The binder covered a patch of FtsZ where a helix lies beside a beta strand and a neighbouring loop, a surface that mixes hydrophobic side chains with polar groups and exposed backbone. FtsZ is a tubulin-like bacterial cell division protein, and this one came from the PVC group.

Target sequence: MTDPSEKRFSTLHVPRTLVMGVGSSGSLAVSGLSGLPEEVMVAAVDTDSKLLAGLEIDHFICVGESITHGLSAGGAVELGRQLLEKDSSGIRRKLRDVDLVILVGGLGGGTASGALPVVTRIAREAGCLILAVVSMPFDFEGKMKKSAAEDSLKRVRTHADAVIRISNERLLSRADSDISAEDAFSRSHQVVRDGVGMLCRLISSVGVCSLDFACIHTMLKNCDGFCNLALGRAAGPTRAEVVAESLLTHPLLGNVEPWARAQGVIVGITGGPSLTLREIETVMKKIQEKLPAEVWFNFGVLVDPDCGDDLSAMVLLAEQWKEPLVDSAGRQIAVRGRGGQAEFALETVGKGRFAHVNPTIYNNQDLDVPTYIRREIKLPR

Starting minibinder, 63 residues in three helices: SKMTVEELIELAKEKIEKLKGDEEKIKYFIELYIAMFSFKNKNIQTQALEKLIKEIEKYEAEQ

Here is the predicted structure of the unmutated complex.
Amino acid sequence: MTDPSEKRFSTLHVPRTLVMGVGSSGSLAVSGLSGLPEEVMVAAVDTDSKLLAGLEIDHFICVGESITHGLSAGGAVELGRQLLEKDSSGIRRKLRDVDLVILVGGLGGGTASGALPVVTRIAREAGCLILAVVSMPFDFEGKMKKSAAEDSLKRVRTHADAVIRISNERLLSRADSDISAEDAFSRSHQVVRDGVGMLCRLISSVGVCSLDFACIHTMLKNCDGFCNLALGRAAGPTRAEVVAESLLTHPLLGNVEPWARAQGVIVGITGGPSLTLREIETVMKKIQEKLPAEVWFNFGVLVDPDCGDDLSAMVLLAEQWKEPLVDSAGRQIAVRGRGGQAEFALETVGKGRFAHVNPTIYNNQDLDVPTYIRREIKLPR
Amino acid sequence: SKMTVEELIELAKEKIEKLKGDEEKIKYFIELYIAMFSFKNKNIQTQALEKLIKEIEKYEAEQ
């Protein structure tokens, strides 16, 4: 850790991030993460040394080897907890210089159900900002696993700053009546990888408009309940509309009106060099039209050549918020009807680089901005 | 004590007009600025403009 005064200057918006998979399912989910910025480390923690050795992951910690001889805890929640309690030094070392830890686990299994609450507490003791991303068991896994998962979730919530709860059952549709258990779990792991991977890239990449550490800190510290995840990805000429609809109707949002009850929202957009203003506007406009007048809001945009023709987006949505809603200026958000004054102010845009821009015309046009305006805007070197 | 949406619009415009650096980055700042005029929720519009200004200031500091 550098001098605190130097921390104020040096890359304040790029946190040192650790993504840690806990238990067999969590370890499998994070092992597929790829293309992450250098500031992001990925680690796996499990009792099963053979599973860990088979993963494509740079860092792993096998706990309780002297007792289990490197084998699974066999679903015993209390054994998973005890093993982590007694063998935590490796985990504490990994967390030592971490600003943000993203803990990933499939609750209901013995190792993760017992261990994840312990790891969450250790991360709290280490001073990390903590996001827990937990999957809840499919219905086919049975009521005992569901009960164990719910008990463990309560304990994780005691120490985590925010929890994204992935309802595995919501990831299935009627078209999935013949899906194998392996494919169902693989789908769950992929949703976790997509969400965690995109979040990490938006936070840690140099982008058009980054999600900095202050933004993530505010979201996680104020989230009072569960943080909801929505994802969308599409290619082709209608990709922005398809992505926006995917976000708005995402299965993980399950509630009848989650958007109308939102109190805090983050939107992340990624695309290749072909990403256009109109596409960004389409996604942002469709989301903000569903949000209440009083909501904490932030966003990030990343242009990544590796996306090709894909447009991807994510939403984090909190229905409960610990502090009174305030705008970024510190004023409490209680004002309906502020909208009329902003439209009048838009006429002041008509000079300098913006001399030929009329916001009303711009809102109604195919963004066919005259070429000379675009070149003039690019001239300052 | 804090800026109105109108003041934020003018501040963002001023900062973009004076901004030096990579052409493509400045282009995206301009495009984000323009897109925010389509926002109907004024609370969100205010917060988006504040975010944009903060990003521009961060970029200025890196130059």

Every structure and outcome here was predicted by computer, and none was tested experimentally. Each mutant was made from the best design so far, called the template, and compared with it.

## Mutant 1: Lys27, Tyr28 and Glu62

The binder received asparagine in place of Lys27, phenylalanine in place of Tyr28 and glutamine in place of Glu62. It came out ahead in the prediction and became the template.

Only position 28, on the second helix, made steady contact with FtsZ. Tyrosine had rested against the target's Val208 and Val303, while phenylalanine, in a shifted pose, met Val208 and Val301. Dropping a hydroxyl may have suited these nonpolar neighbours, though the three substitutions were never separated. The binder's Leu32 also reached target Phe299, and its Ser38 lost a hydrogen bond to target Glu281.

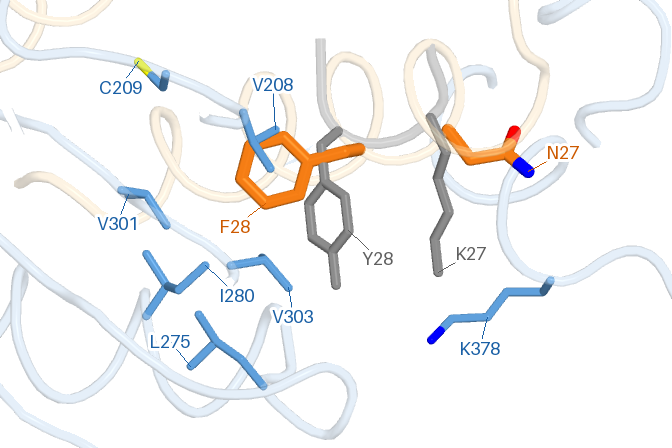
Phenylalanine in place of Tyr28 and asparagine in place of Lys27, with old side chains gray, new ones orange and target residues, including Val208, Val301 and Val303, blue. In every panel, a dashed line is a polar contact in that particular model; the text goes by what most predictions agree on, which may be fewer bonds.

## Mutant 2: Lys51

With valine in place of Lys51, on the third helix, the design fell far behind in the prediction. The lysine had lain against the target's Cys209 and Phe299 and hydrogen-bonded to the backbone of Ser210 and Phe299. Valine is short and lacks a side-chain hydrogen bond donor, a plausible cause, although the mutant could not be placed reliably on FtsZ. The template kept its lysine.

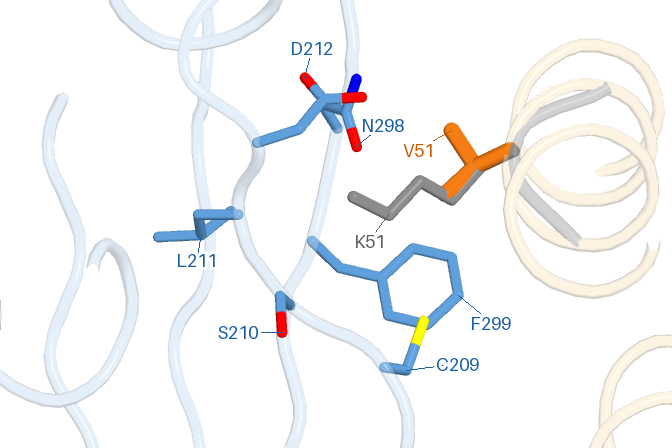
Valine in place of Lys51, overlaid on the template's pose beside target Cys209, Ser210 and Phe299.

## Mutant 3: Glu31, Ala35 and Gln47

This mutant combined glutamine in place of Glu31, tyrosine in place of Ala35 and tryptophan in place of Gln47. The prediction put it far behind, and it was dropped.

In the template, Glu31 touched target Leu277 and Ile377, and Ala35 sat against target Glu281. Gln47 hydrogen-bonded to the target backbone at Val295 and Phe297 while lying along Trp296. Tryptophan probably could not reproduce those bonds, and tyrosine may have crowded the target helix. With three changes and no trustworthy pose, the blame could not be assigned.

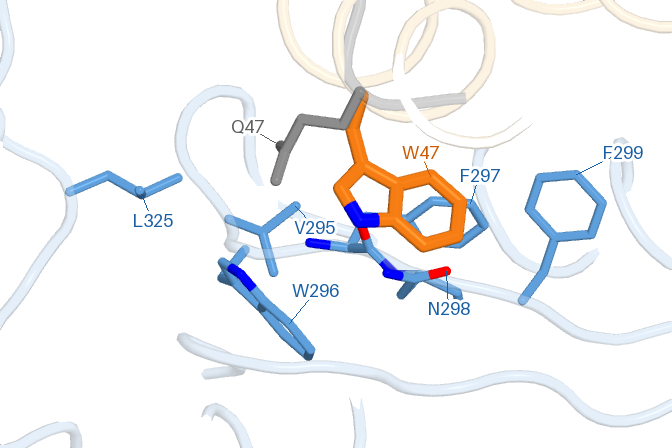
Tryptophan in place of Gln47, overlaid on the template's pose beside target Val295, Trp296 and Phe297.

## Mutant 4: Ile9

Lysine in place of Ile9 came out about level in the prediction, so the template stood. Neither side chain at this first-helix position had a steady partner on FtsZ. The pose shifted, trading some packing contacts and adding hydrogen bonds from the binder's Ser38 and Glu55, to no net benefit.

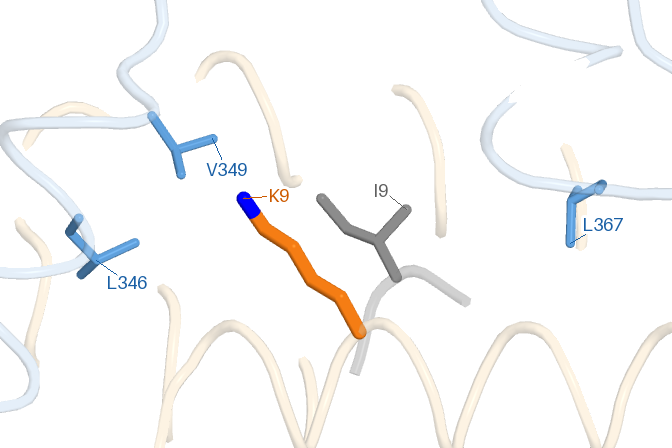
Lysine in place of Ile9, shown with target Leu346, Val349 and Leu367.

## Mutant 5: Serine at 37

Serine in place of Phe37, on the second helix, made little difference to the prediction and was not kept. The ring had leaned on target Leu367 and Pro370, whereas serine only grazed Leu379 in a different pose. That packing against the target's C-terminal stretch apparently counted for little.

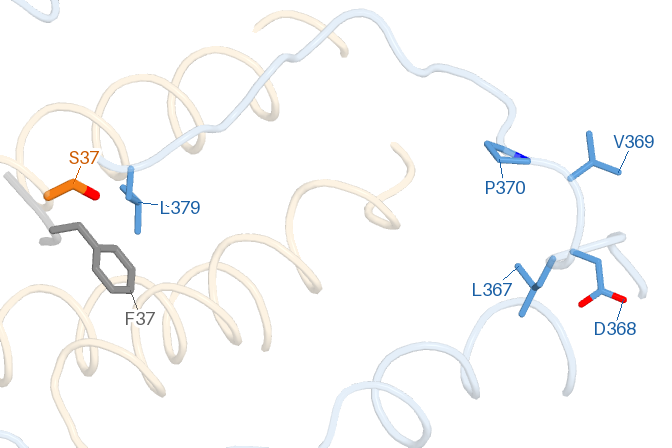
Serine in place of Phe37, shown with target Leu367, Pro370 and Leu379.

## Mutant 6: Asparagine at 37

Next came asparagine in place of Phe37, which roughly tied with the template and was set aside. Docked differently, the binder used the new amide to hydrogen-bond to the backbone of target Pro380 and touch Arg381. Three side chains had now fared alike with different partners, suggesting a tolerant position.

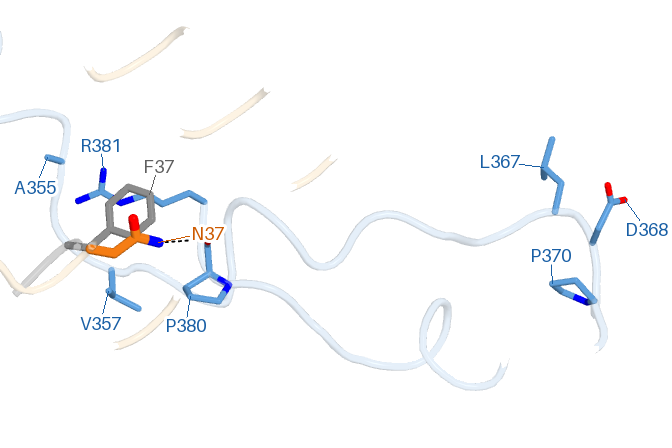
Asparagine in place of Phe37, shown with target Leu367, Pro370, Pro380 and Arg381.

## Mutant 7: Ser1

With glutamine in place of Ser1, the mutant finished about even in the prediction, and the template was unchanged. Serine had just brushed target Gln341, and glutamine found no lasting contact in a different pose. This end of the binder seemed to contribute little.

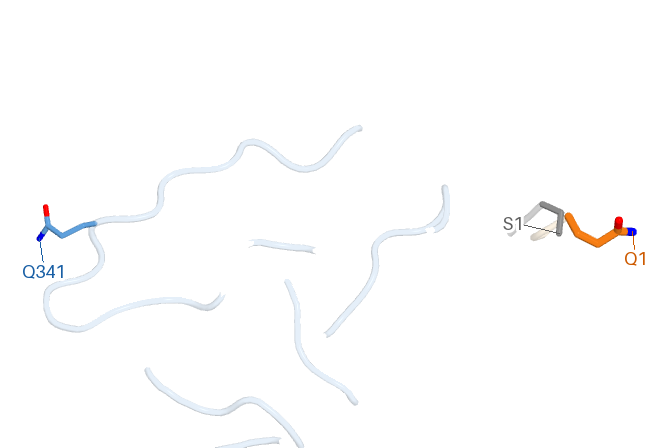
Glutamine in place of Ser1, shown with target Gln341.

## Mutant 8: Leu8

Alanine in place of Leu8 came out ahead in the prediction and was carried forward. Neither residue, on the first helix, made steady contact with FtsZ. As the pose shifted, the binder's Ser38 regained its hydrogen bond to target Glu281, and its Leu32 left target Phe299. Both changes had also appeared in mutant 4 without benefit, so the contacts did not explain the gain.

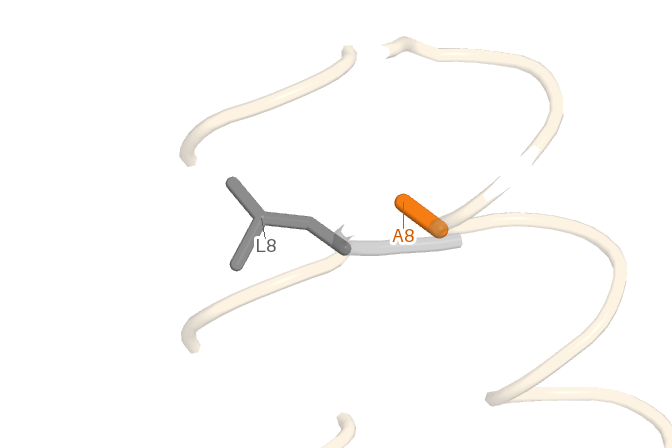
Alanine in place of Leu8, with no target residue near enough to draw.

## Mutant 9: Leu11 and Glu31

Phenylalanine in place of Leu11 was paired with arginine in place of Glu31. The pair came out behind in the prediction, and neither was kept.

Position 11 had no steady target contact either way. Arginine retained the glutamate's contact with target Leu277, added Val369, Arg375 and Ile377, and hydrogen-bonded to the backbone of Asp366. It also put a positive charge close to that of Arg375. Repulsion may have outweighed the extra contacts, or the larger ring at 11 may have disturbed the binder's own packing.

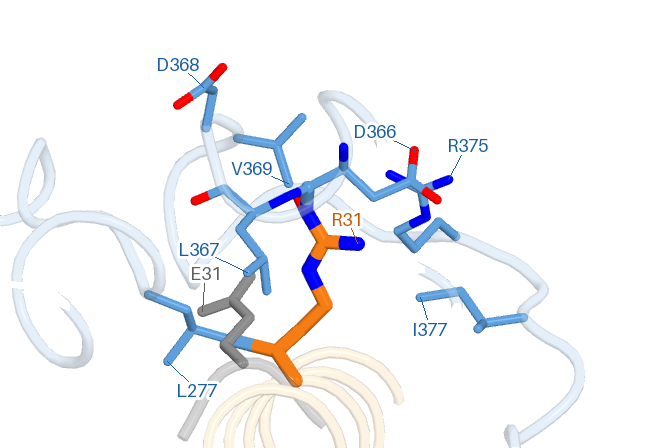
Arginine in place of Glu31, shown with target Leu277, Asp366, Val369, Arg375 and Ile377.

## Mutant 10: Glu14, Tyr33 and Phe39

Here the binder carried asparagine in place of Glu14, valine in place of Tyr33 and serine in place of Phe39. It landed far behind in the prediction and was discarded.

Position 14 had no steady contact, and valine gave up the tyrosine's contact with target Leu379. Phe39, in the loop after the second helix, had covered target Met284 and Gln288, while serine offered only a hydrogen bond to Gln288. The binder's Met36 also parted from target Phe299, and its Asn41 lost a backbone hydrogen bond to target Gln288. Lost hydrophobic packing at 39 was a likely contributor, though it was not tested alone.

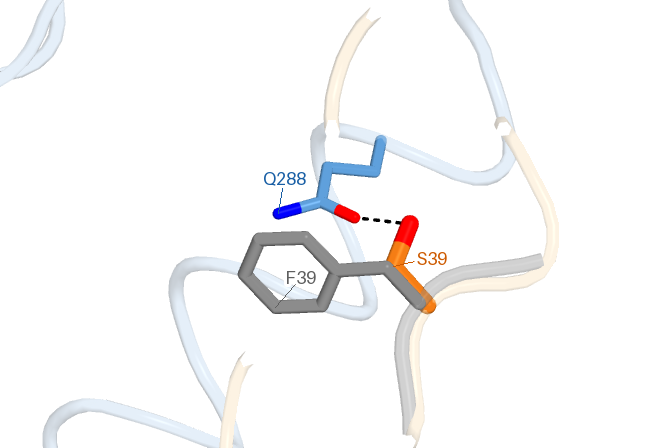
Serine in place of Phe39 beside target Gln288, with the template overlaid on the new pose.

## Mutant 11: Phe39

Leucine in place of Phe39 moved the design ahead in the prediction, giving a new template. Leucine preserved the contacts with target Met284 and Gln288 and added Lys285. In the shifted pose, the binder's Ile34 and Met36 reached target Leu277 and Met284 respectively, and its Asn43 hydrogen-bonded to target Glu294. A smaller but still hydrophobic side chain may have let the binder settle more snugly against the target helix.

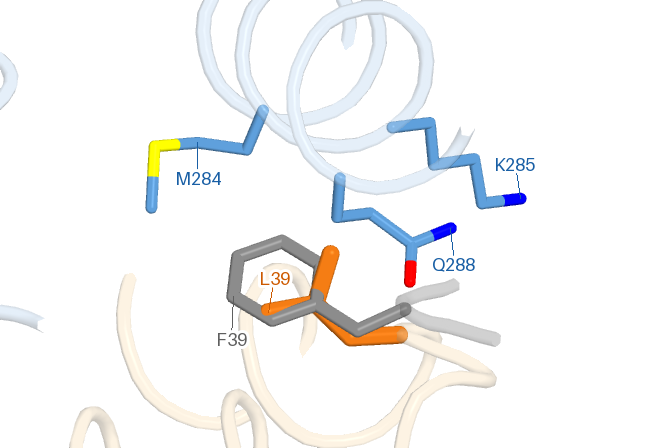
Leucine in place of Phe39 beside target Met284, Lys285 and Gln288, with the previous template overlaid on the new pose.

## Mutant 12: Ile30 and Glu55

Methionine in place of Ile30 arrived with aspartate in place of Glu55. Together they came out ahead in the prediction, and both entered the template.

Isoleucine had touched target Tyr372, but methionine had no steady partner. On the third helix, the shorter aspartate met target Val208 as well as the glutamate's old neighbour, Cys209, which the binder's Lys51 no longer touched. These modest changes neither clearly explained the gain nor showed which substitution earned it.

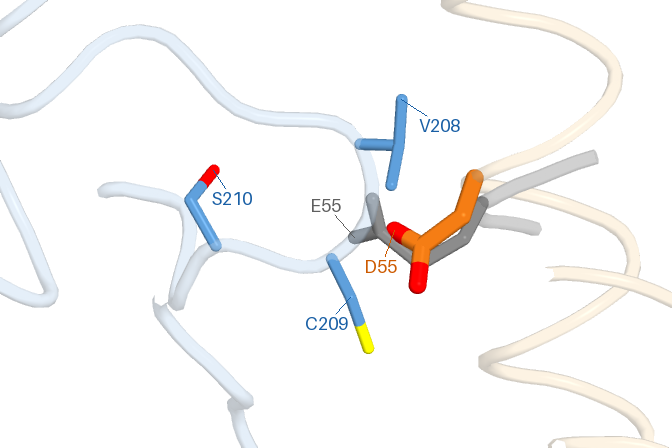
Aspartate in place of Glu55, shown with target Val208, Cys209 and Ser210.

## Mutant 13: Ala35

With phenylalanine in place of Ala35, the mutant came out behind in the prediction, so alanine stayed. From the second helix, alanine had touched only target Glu281, and the ring added Ile280 and Met284. But the pose shifted, and despite some gains elsewhere, the binder's Leu32, Leu39 and Ala48 lost target Ile280, Met284 and Phe299 respectively. The ring seemed to displace its neighbours, consistent with the crowding suspected for tyrosine here.

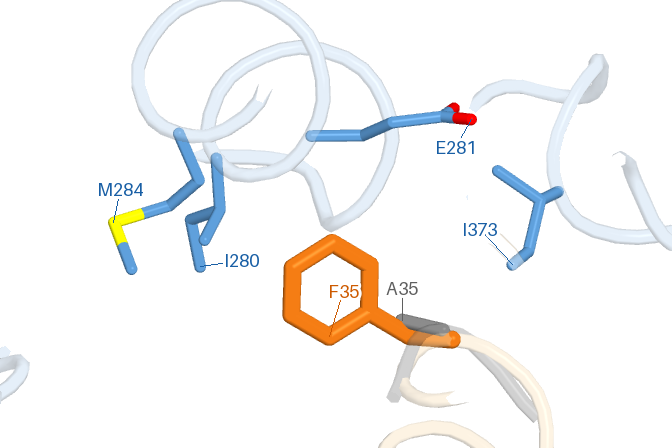
Phenylalanine in place of Ala35 beside target Ile280, Glu281 and Met284, with the template overlaid on the new pose.

## What this surface wanted

The best design was mutant 12, far ahead of the start and with a confidently predicted interface. Its substitutions were Ala8, Asn27, Phe28, Met30, Leu39, Asp55 and Gln62.

Final sequence: SKMTVEEAIELAKEKIEKLKGDEEKINFFMELYIAMFSLKNKNIQTQALEKLIKDIEKYEAQQ

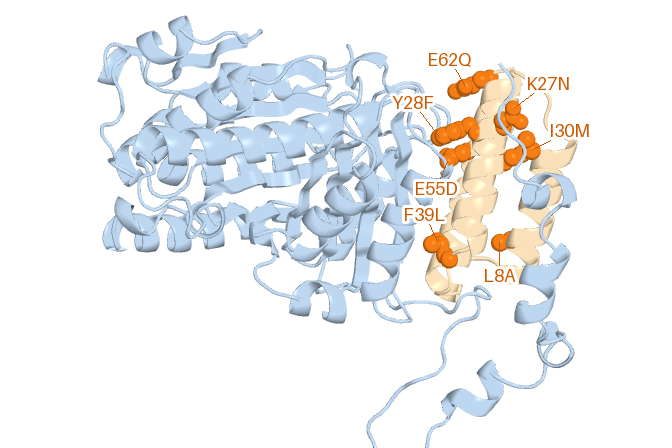
The whole final complex, with FtsZ pale blue, the binder pale orange and side chains that differ from the start as orange spheres.

The predictions favored a hydrophobic binder face, with Phe28 against target Val208, Val301 and Val303, and with Leu32, Met36, Leu39 and Ile44 spread over target Ile280, Met284, Leu291 and Phe299. At position 39, medium-sized leucine did better than the aromatic ring.

Around that face, the favored design held polar side chains able to hydrogen-bond to the target backbone: Asn41, Asn43, Gln47 and the long Lys51, the only one of these tested alone. Its Ser38 bonded to target Glu281, and its Asp55 lay against target Val208 and Cys209.

The predictions argued against a large ring at binder position 35 and a short, nonpolar residue at 51. Less certainly, since they came with other substitutions, they disfavored serine at 39, tryptophan at 47 and arginine at 31. Contacts with the target's C-terminal stretch brought no consistent reward, so the favored binder was one that fitted the helix, strand and loop without crowding them.